The target is a small DUF6894 domain-containing protein from an unclassified Devosia bacterium. Its site brings together the N-terminus, the start of a helix with the loop leading into it, and a later loop between strands. The binder is an antibody Fv with heavy (HC) and light (LC) chains, each numbered sequentially. All structures and effects described here are predictions from a structural model, plausible but untested by experiment.

Target sequence: MPRFFFDISEDDKTVVDPDGHELPSVQKAHEEAVRTTSELSMDTACTTKAHAVKVAVSDASHHLICTTNVSFDPGEIDI

Starting Fv: VH: QVQLQESGPGLVKPSETLSLTCTVSGFSVSSHDLHWVRQAPGKGLEWLGVIYSSGSTYYNTPFTSRLTISVDTSKNQFSLKLSSVTAADTAVYYCARGEGYVIDHWGQGTLVTVSS VL: EIVLTQSPDFQSVTPKEKVTITCRASQSILKLVHWYQQKPDQSPKLLIKHASTLESGIPSRFSGSGSGTDFTLTINSLEAEDAATYYCQQTYDETLTFGQGTKLEIK

The two are predicted to dock like this:
């Protein structure tokens, strides 16, 4: 299986993925990035703080494949 | 310099197994993903499958029951076996190297004819 | 399976003119489209990777663009040596697929 690297940024903090993950395809890596972005942003549904989550997916040649982003503006109506 | 060269019989009888070897130089078969692609006369390119640097394989759906891709690290070669061939398997067969999923180098191709 | 549909199937062109070839994917594939040139009786050669990145050694008259489902290969000033069949390929899915090809001939 191919190997993908998932670097996660929460606001101004980035955690680089040193080891990577084996997944069957770019499509599966893209889906995993979307899931990760969504899961990390769910905590903000219960807060009034602005936040941003970004997942950057790279391949074994360190080519950037995609980024997934969510930003939340607490000026929106929660209820 | 990266090079790939296909070798094997140019004529195979129906129902038998087509067997090809790709000899590579300028890189190790263990360091890259390795592909087989074919092209029927006058037709387009058809991807057959890959052996990843990890040793795992993935085959195009029509070939899952008939195709085997394997690697011989000691000879710096990888191979294709396609069982139960018919005239529809007549094609030029290419071995190729993958870099970040992109096929960046191709062999010269070898014509395999399936005929009685 | 992701289907790539190229247009046109065939084009006869005059040297020095601009040529545009399109590739349409049956679903969004980000920028995971690559372009290959195959001259008569030769193996394919990589021209452009990831929709727009020119491979080393390829003349700058070749360029690519697009994202999602619609992709374009452009030859800005066609030369006689560019007579070939051009294929797009996707690497988004586990099963790699090629477009059906676009044959360019010189008038």
């Amino acid at each position: 299986m191919p190997r993908f690297f998932f670097d996660i940024s929460e606001d101004d903090k980035t955690v680089v993925d040193p080891d990577g993950h084996e997944l069957p395809s770019v499509q599966k890596a893209h889906e995993e990035a979307v899931r990760t972005t969504s899961e990390l942003s769910m905590d903000t549904a219960c807060t009034t703080k602005a936040h941003a989550v970004k997942v950057a997916v790279s391949d074994a040649s360190h080519h950037l494949i995609c980024t997934t982003n969510v930003s939340f503006d607490p000026g929106e109506i929660d209820i | 310099q990266v090079q790939l060269q296909e070798s094997g019989p140019g004529l195979v009888k129906p129902s038998e197994t087509l067997s090809l070897t790709c000899t590579v130089s300028g890189f190790s078969v263990s360091s890259h993903d390795l592909h087989w692609v074919r092209q029927a006369p006058g037709k387009g390119l058809e991807w057959l499958g890959v052996i990843y640097s990890s040793g795992s394989t993935y085959y195009n759906t029509p070939f899952t029951s008939r195709l085997t891709i394997s690697v011989d690290t000691s000879k710096n070669q990888f191979s294709l076996k396609l069982s139960s061939v018919t005239a529809a398997d007549t094609a030029v067969y290419y071995c190729a190297r993958g870099e970040g999923y992109v096929i960046d180098h191709w062999g010269q191709g070898t014509l395999v004819t399936v005929s009685s | 399976e992701i289907v790539l549909t190229q247009s046109p199937d065939f084009q006869s062109v005059t040297p020095k003119e601009k040529v545009t070839i399109t590739c349409r994917a049956s679903q969004s594939i980000l920028k995971l489209v690559h372009w290959y040139q195959q001259k008569p009786d030769q193996s394919p050669k990589l021209l452009i990777k990831h929709a727009s990145t020119l491979e080393s050694g390829i003349p700058s008259r070749f360029s690519g663009s697009g994202s999602g489902t619609d992709f374009t290969l452009t030859i800005n000033s066609l030369e006689a040596e560019d007579a070939a069949t051009y294929y797009c390929q996707q690497t988004y899915d586990e099963t790699l697929t090629f477009g059906q090809g676009t044959k360019l001939e010189i008038k």

In the starting complex, HC Y52 rests against target M1 and P2, and HC S56 hydrogen-bonds to the M1 backbone. HC Y101 lies against target P2, F4 and D59, while HC E99 bonds to target S61. At the helix, LC L32 meets target V26, LC L30 meets target H30, and LC Y92 engages target V26, Q27 and H30. LC E94 covers target P24 and S25, and LC H50 both touches and bonds to target H63. Each variant is compared with the parent sequence, meaning the best design up to that point.

The first variant, HC S56G/LC Y92L, is far less likely to bind, by the model. Glycine lacks the hydroxyl that bonds to target M1, and leucine has neither the ring that lies on target V26 and Q27 nor a polar group for H30. The model cannot place this variant reliably, and the effects of the two substitutions cannot be separated.

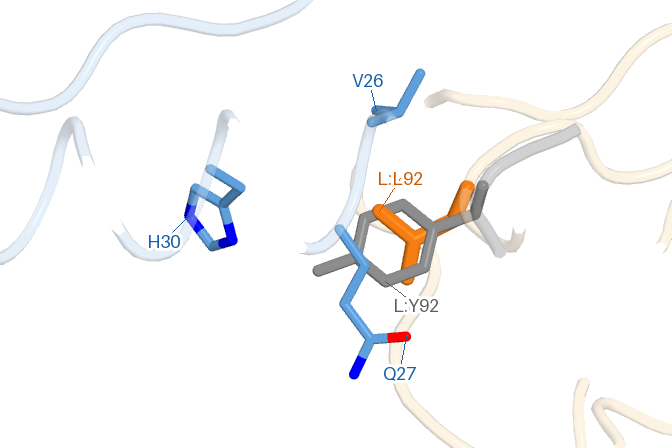
LC Y92L beside target V26, Q27 and H30, with the old side chain in gray, the new one in orange and target residues in blue. The close-ups each come from a single predicted structure, whose polar contacts are dashed; the discussion ignores those that don't recur across predictions.

With HC Y101T/LC Y92L, predicted affinity falls steeply. Each chain's third hypervariable loop gives up a tyrosine, one facing target P2, F4 and D59, the other facing the helix. No dependable binding geometry emerges, so lost aromatic packing is only a possible cause.

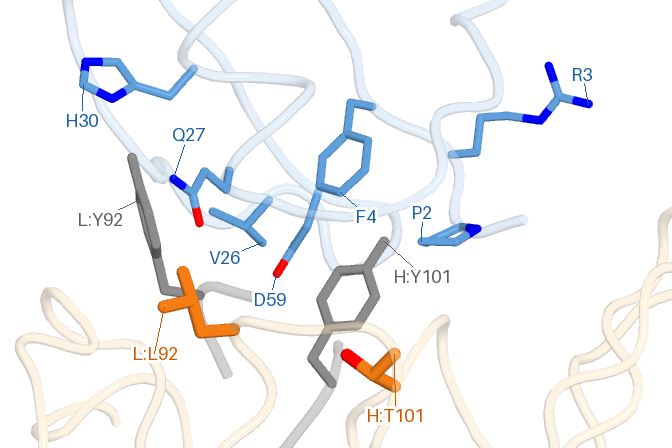
HC Y101T/LC Y92L among target P2, F4, V26, Q27, H30 and D59.

LC Y92M on its own is predicted to be damaging. Methionine is hydrophobic but flexible, and it may be a poor replacement for a rigid, flat ring against target V26 and Q27. Its own contacts remain uncertain.

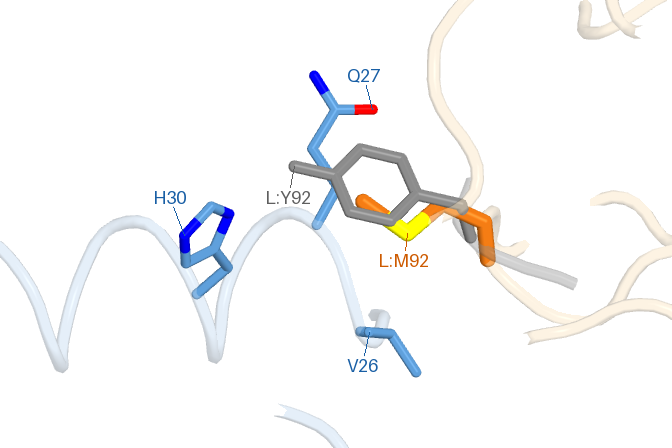
LC Y92M with target V26, Q27 and H30.

For HC Y101D/LC Y92W, predicted affinity falls. Aspartate would bring a negative charge near target D59, while tryptophan may be too large for the tyrosine's place on the helix. Either could contribute, but the modelled complex is too uncertain to tell.

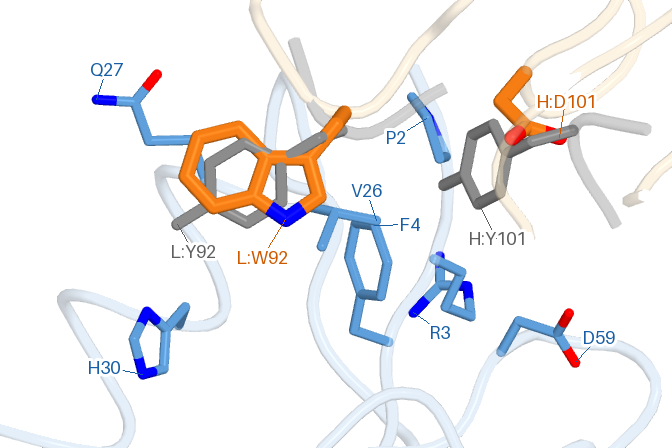
HC Y101D/LC Y92W with target P2, F4, V26, Q27, H30 and D59.

The LC L30Y variant is less likely to bind, according to the model. The parent's leucine, in CDR-L1, sits against target H30. A longer, stiffer tyrosine may not fit there, although no trustworthy arrangement of the complex is available to show a clash.

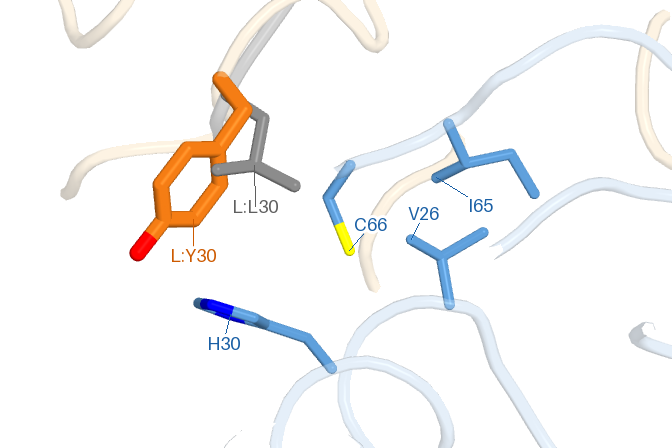
LC L30Y near target V26, H30, I65 and C66.

Combining HC Y52Q/HC Y101H is predicted to be severely damaging. Both tyrosines touch target P2, and between them they also cover target M1, F4 and D59. Smaller polar residues plausibly weaken this hold on the N-terminal region. The variant has no well-defined placement, and neither substitution can be blamed alone.

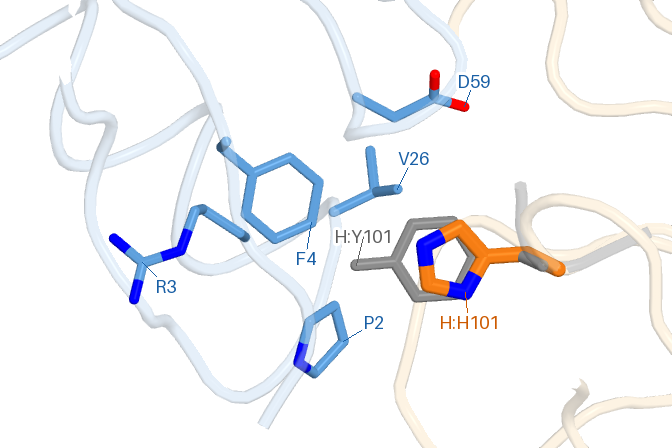
HC Y101H beside target P2, R3, F4, V26 and D59.

LC Y92H makes predicted affinity fall sharply. Histidine keeps an aromatic ring, yet the model finds no convincing way to seat the antibody. The inference is that aromaticity alone is insufficient, and that a small, polar ring is a poor partner for the methyl groups of target V26.

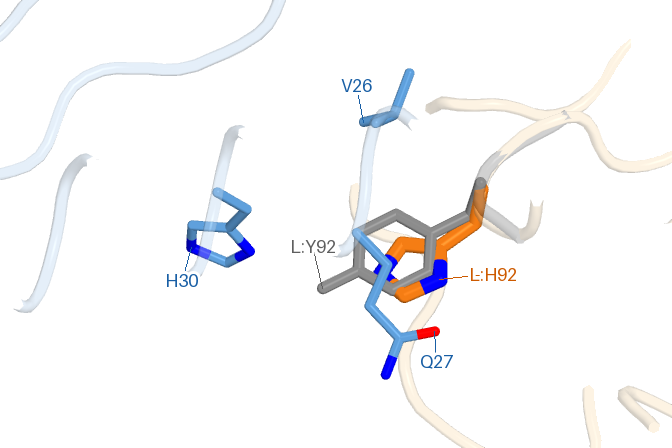
LC Y92H, laid onto the parent's pose, with target V26, Q27 and H30.

The pair HC G100N/LC H50T is predicted to be tolerated. Where glycine only grazes target D59 and S61, asparagine forms a hydrogen bond to S61. Threonine, however, loses the histidine's packing and bond with target H63, and elsewhere LC D93 comes against target Q27. Gains and losses may cancel, and the parent sequence is kept.

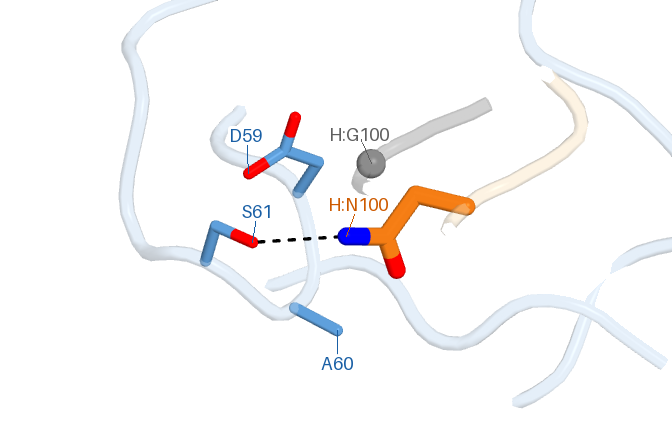
HC G100N next to target D59, A60 and S61.

LC Q27S leaves predicted affinity about level. This light-chain glutamine only brushes the target's own Q27, and serine makes no lasting contact. A position at the rim seems to have little to lose, and the substitution is not carried forward.

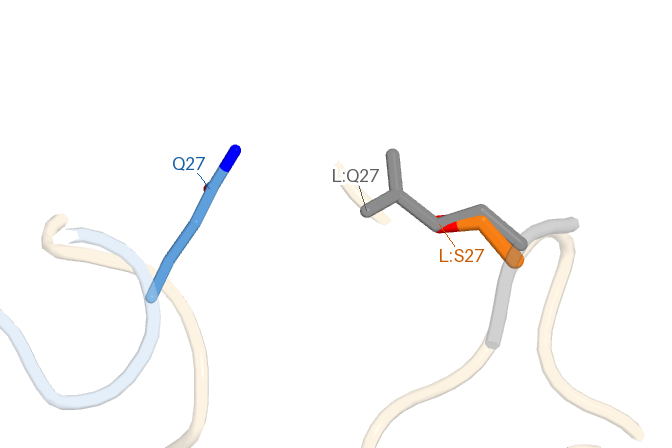
LC Q27S and the target's Q27.

By the model, HC Y52V is about as likely to bind as the parent sequence. Valine gives up the ring's packing against target M1 and P2, retaining only a glancing touch on M1. The bond from HC S56 to target M1 also goes, as does the contact of HC Y101 with target F4. In exchange, HC Y58 meets target P24, HC Y101 bonds to the P24 backbone, and LC D93 meets target Q27. Neighbors appear to compensate for the missing ring, but the parent sequence stands.

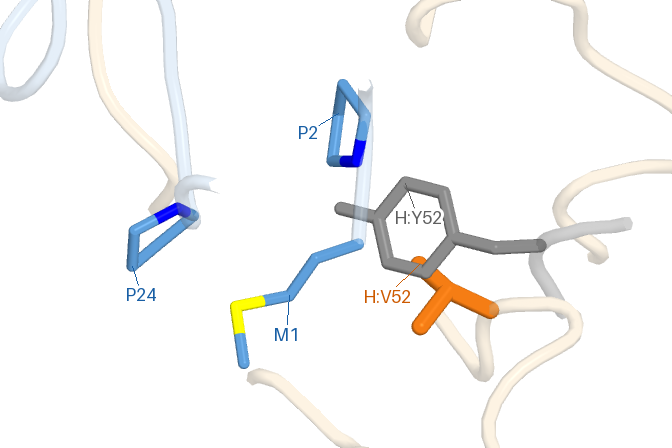
HC Y52V with target M1, P2 and P24.

The substitution LC L32R is predicted to be highly damaging. Leucine against target V26 is a simple match of two aliphatic side chains. Arginine would put a long, charged group in that spot, probably at a cost in both space and hydration, though the model offers no reliable picture of it bound.

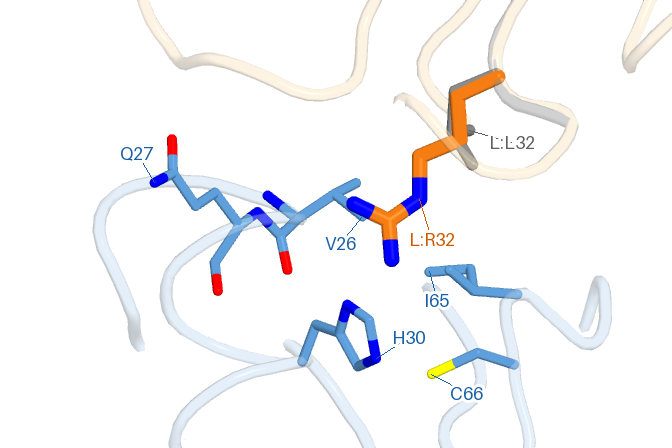
LC L32R, superimposed on the parent's pose, with target V26, Q27, H30, I65 and C66.

With LC Y92F, predicted affinity rises. Phenylalanine keeps the packing against target V26 and Q27 and loses the hydrogen bond to target H30. Its backbone, which previously paired only with that of target Q27, now also bonds to that of V26. Elsewhere, HC Y101 trades contact with target F4 for A60. The ring thus seems to matter more than the hydroxyl, whose removal may let the loop settle against the start of the helix, where backbone amides commonly lack partners. This variant becomes the parent sequence.

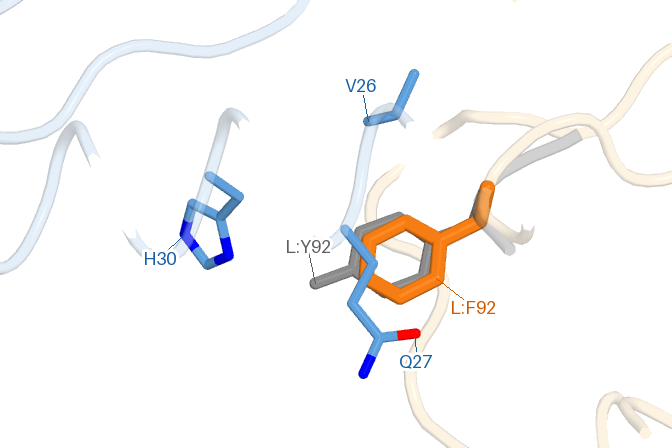
LC Y92F beside target V26, Q27 and H30.

On this parent, LC T53E lowers predicted affinity. Threonine has no regular partner on the target, whereas glutamate hydrogen-bonds to target H63, and HC Y101 loses its contact with target A60. These contacts do not clearly explain the decline, but they show that an added hydrogen bond need not be a net gain.

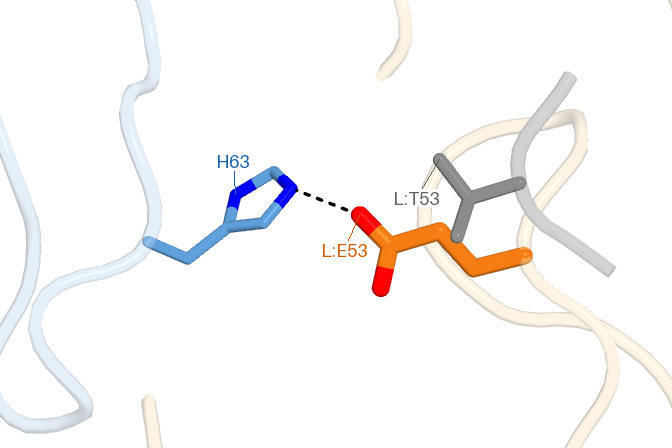
LC T53E with target H63.

HC Y101T is predicted to be tolerated. The tyrosine lies against target P2, D59 and A60 and bonds to the R3 backbone. Threonine instead touches target V26 and D59, bonding to D59 through both backbone and side chain. HC E99 and HC G100 lose their bonds to target S61, with HC E99 now packing against it. The parent sequence is unchanged. This result points to LC Y92L as the likelier liability in the earlier HC Y101T/LC Y92L pair, although the background differs.

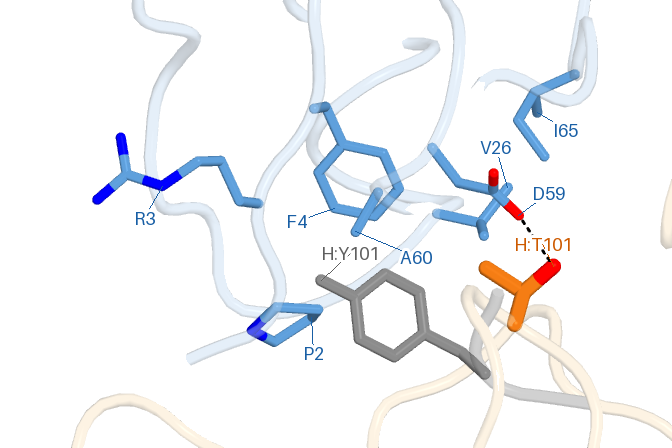
HC Y101T among target P2, R3, V26, D59 and A60.

The HC Y101Q variant is more likely to bind, by the model. Glutamine leaves target P2, R3 and A60 to lie against F4, V26 and D59, and its backbone bonds to D59. The contacts at target S61 change just as they do with threonine, so they are unlikely to explain the advantage. The longer side chain may be better at spanning the acidic residue and its nonpolar neighbors. HC Y101Q joins LC Y92F in the parent sequence.

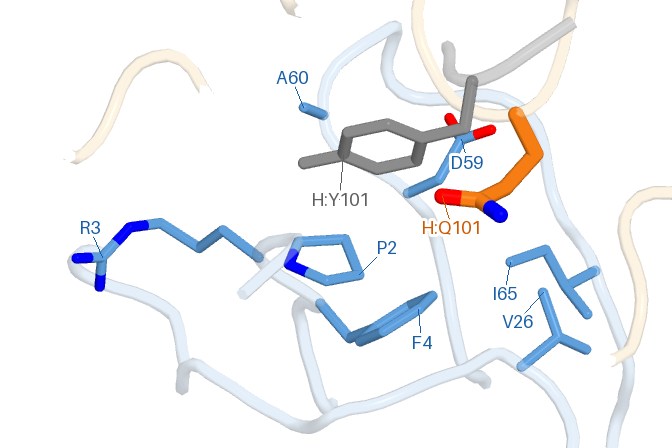
HC Y101Q among target P2, F4, V26, D59 and I65.

Together, LC T53E/LC L96W are predicted to be advantageous. Glutamate both bonds to and packs against target H63, where threonine has no steady contact. Neither leucine nor tryptophan at LC 96 consistently touches the target. Meanwhile HC Q101 exchanges its packing against target F4 and D59, and its backbone bond, for a side-chain bond to D59 and contact with target I65. Tryptophan might reshape the neighboring loops from within the Fv. However, it is never tested alone, and LC T53E alone is tested only on a parent with HC Y101, so credit belongs to the pair. Both enter the parent sequence.

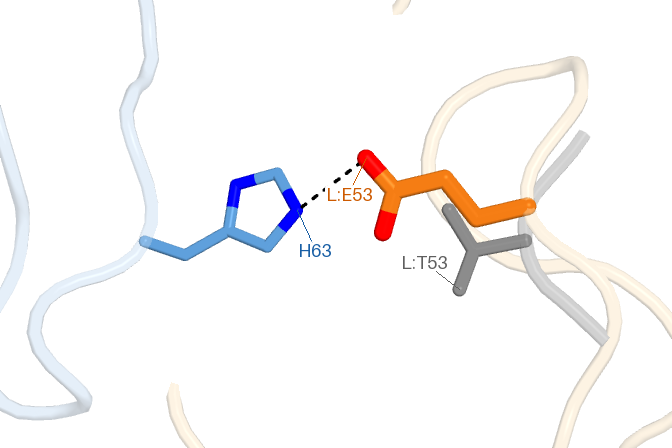
LC T53E alongside target H63.

With HC Y52R, predicted affinity falls a long way. Arginine keeps the tyrosine's contact with target P2 but loses that with M1. Because valine is tolerated here on an earlier parent despite little contact with M1, lost packing is probably not the whole cause. A positive charge near the target's amino terminus may be unfavorable, and none of the compensating contacts seen with valine appear.

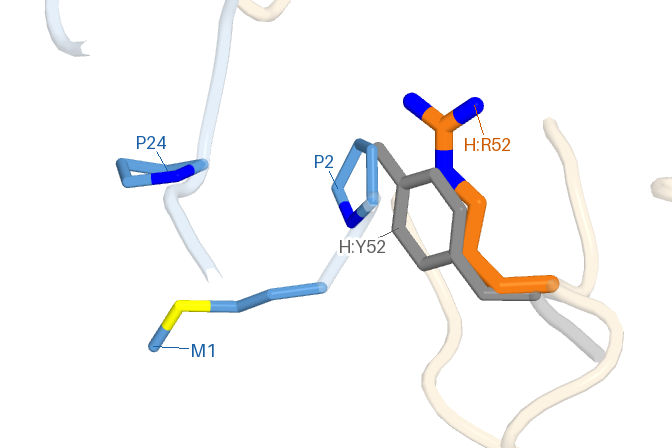
HC Y52R beside target M1, P2 and P24.

The best design of the series carries HC Y101Q/LC T53E/LC Y92F/LC L96W. Its interface is modelled with confidence, and it is predicted to be far more likely to bind than the starting Fv.

Final Fv: VH: QVQLQESGPGLVKPSETLSLTCTVSGFSVSSHDLHWVRQAPGKGLEWLGVIYSSGSTYYNTPFTSRLTISVDTSKNQFSLKLSSVTAADTAVYYCARGEGQVIDHWGQGTLVTVSS VL: EIVLTQSPDFQSVTPKEKVTITCRASQSILKLVHWYQQKPDQSPKLLIKHASELESGIPSRFSGSGSGTDFTLTINSLEAEDAATYYCQQTFDETWTFGQGTKLEIK

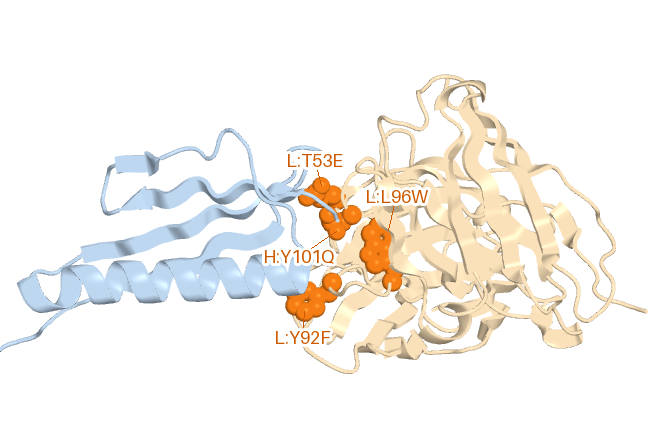
The whole final complex, with the target in pale blue, the binder in pale orange and the side chains that differ from the start as orange spheres.

Against this target, the predictions favor a binder that meets the start of the helix with well-fitted nonpolar side chains. LC 92 does best as phenylalanine, which covers target V26 and Q27 while its backbone bonds to theirs. Tyrosine comes next, and methionine and especially histidine do poorly. Leucines at LC 30 and LC 32 complete this patch against target H30 and V26. At HC 101, glutamine is preferred to tyrosine or threonine, and in the final complex it bonds to target D59 while touching V26 and I65.

Around this center, HC Y52 covers target M1 and P2, with HC S54 and HC S56 bonding to the M1 backbone. HC E99 rests on target S61, LC E94 on target P24, and LC H50 and LC E53 on target H63. Glutamate at LC 53 is favored only in the company of LC W96 and HC Q101. The predictions argue against arginine at LC 32 or HC 52, tyrosine at LC 30, and giving up the six-membered ring at LC 92. They also argue against judging a substitution by a single hydrogen bond, since predicted affinity can rise when one is removed and fall when one is added.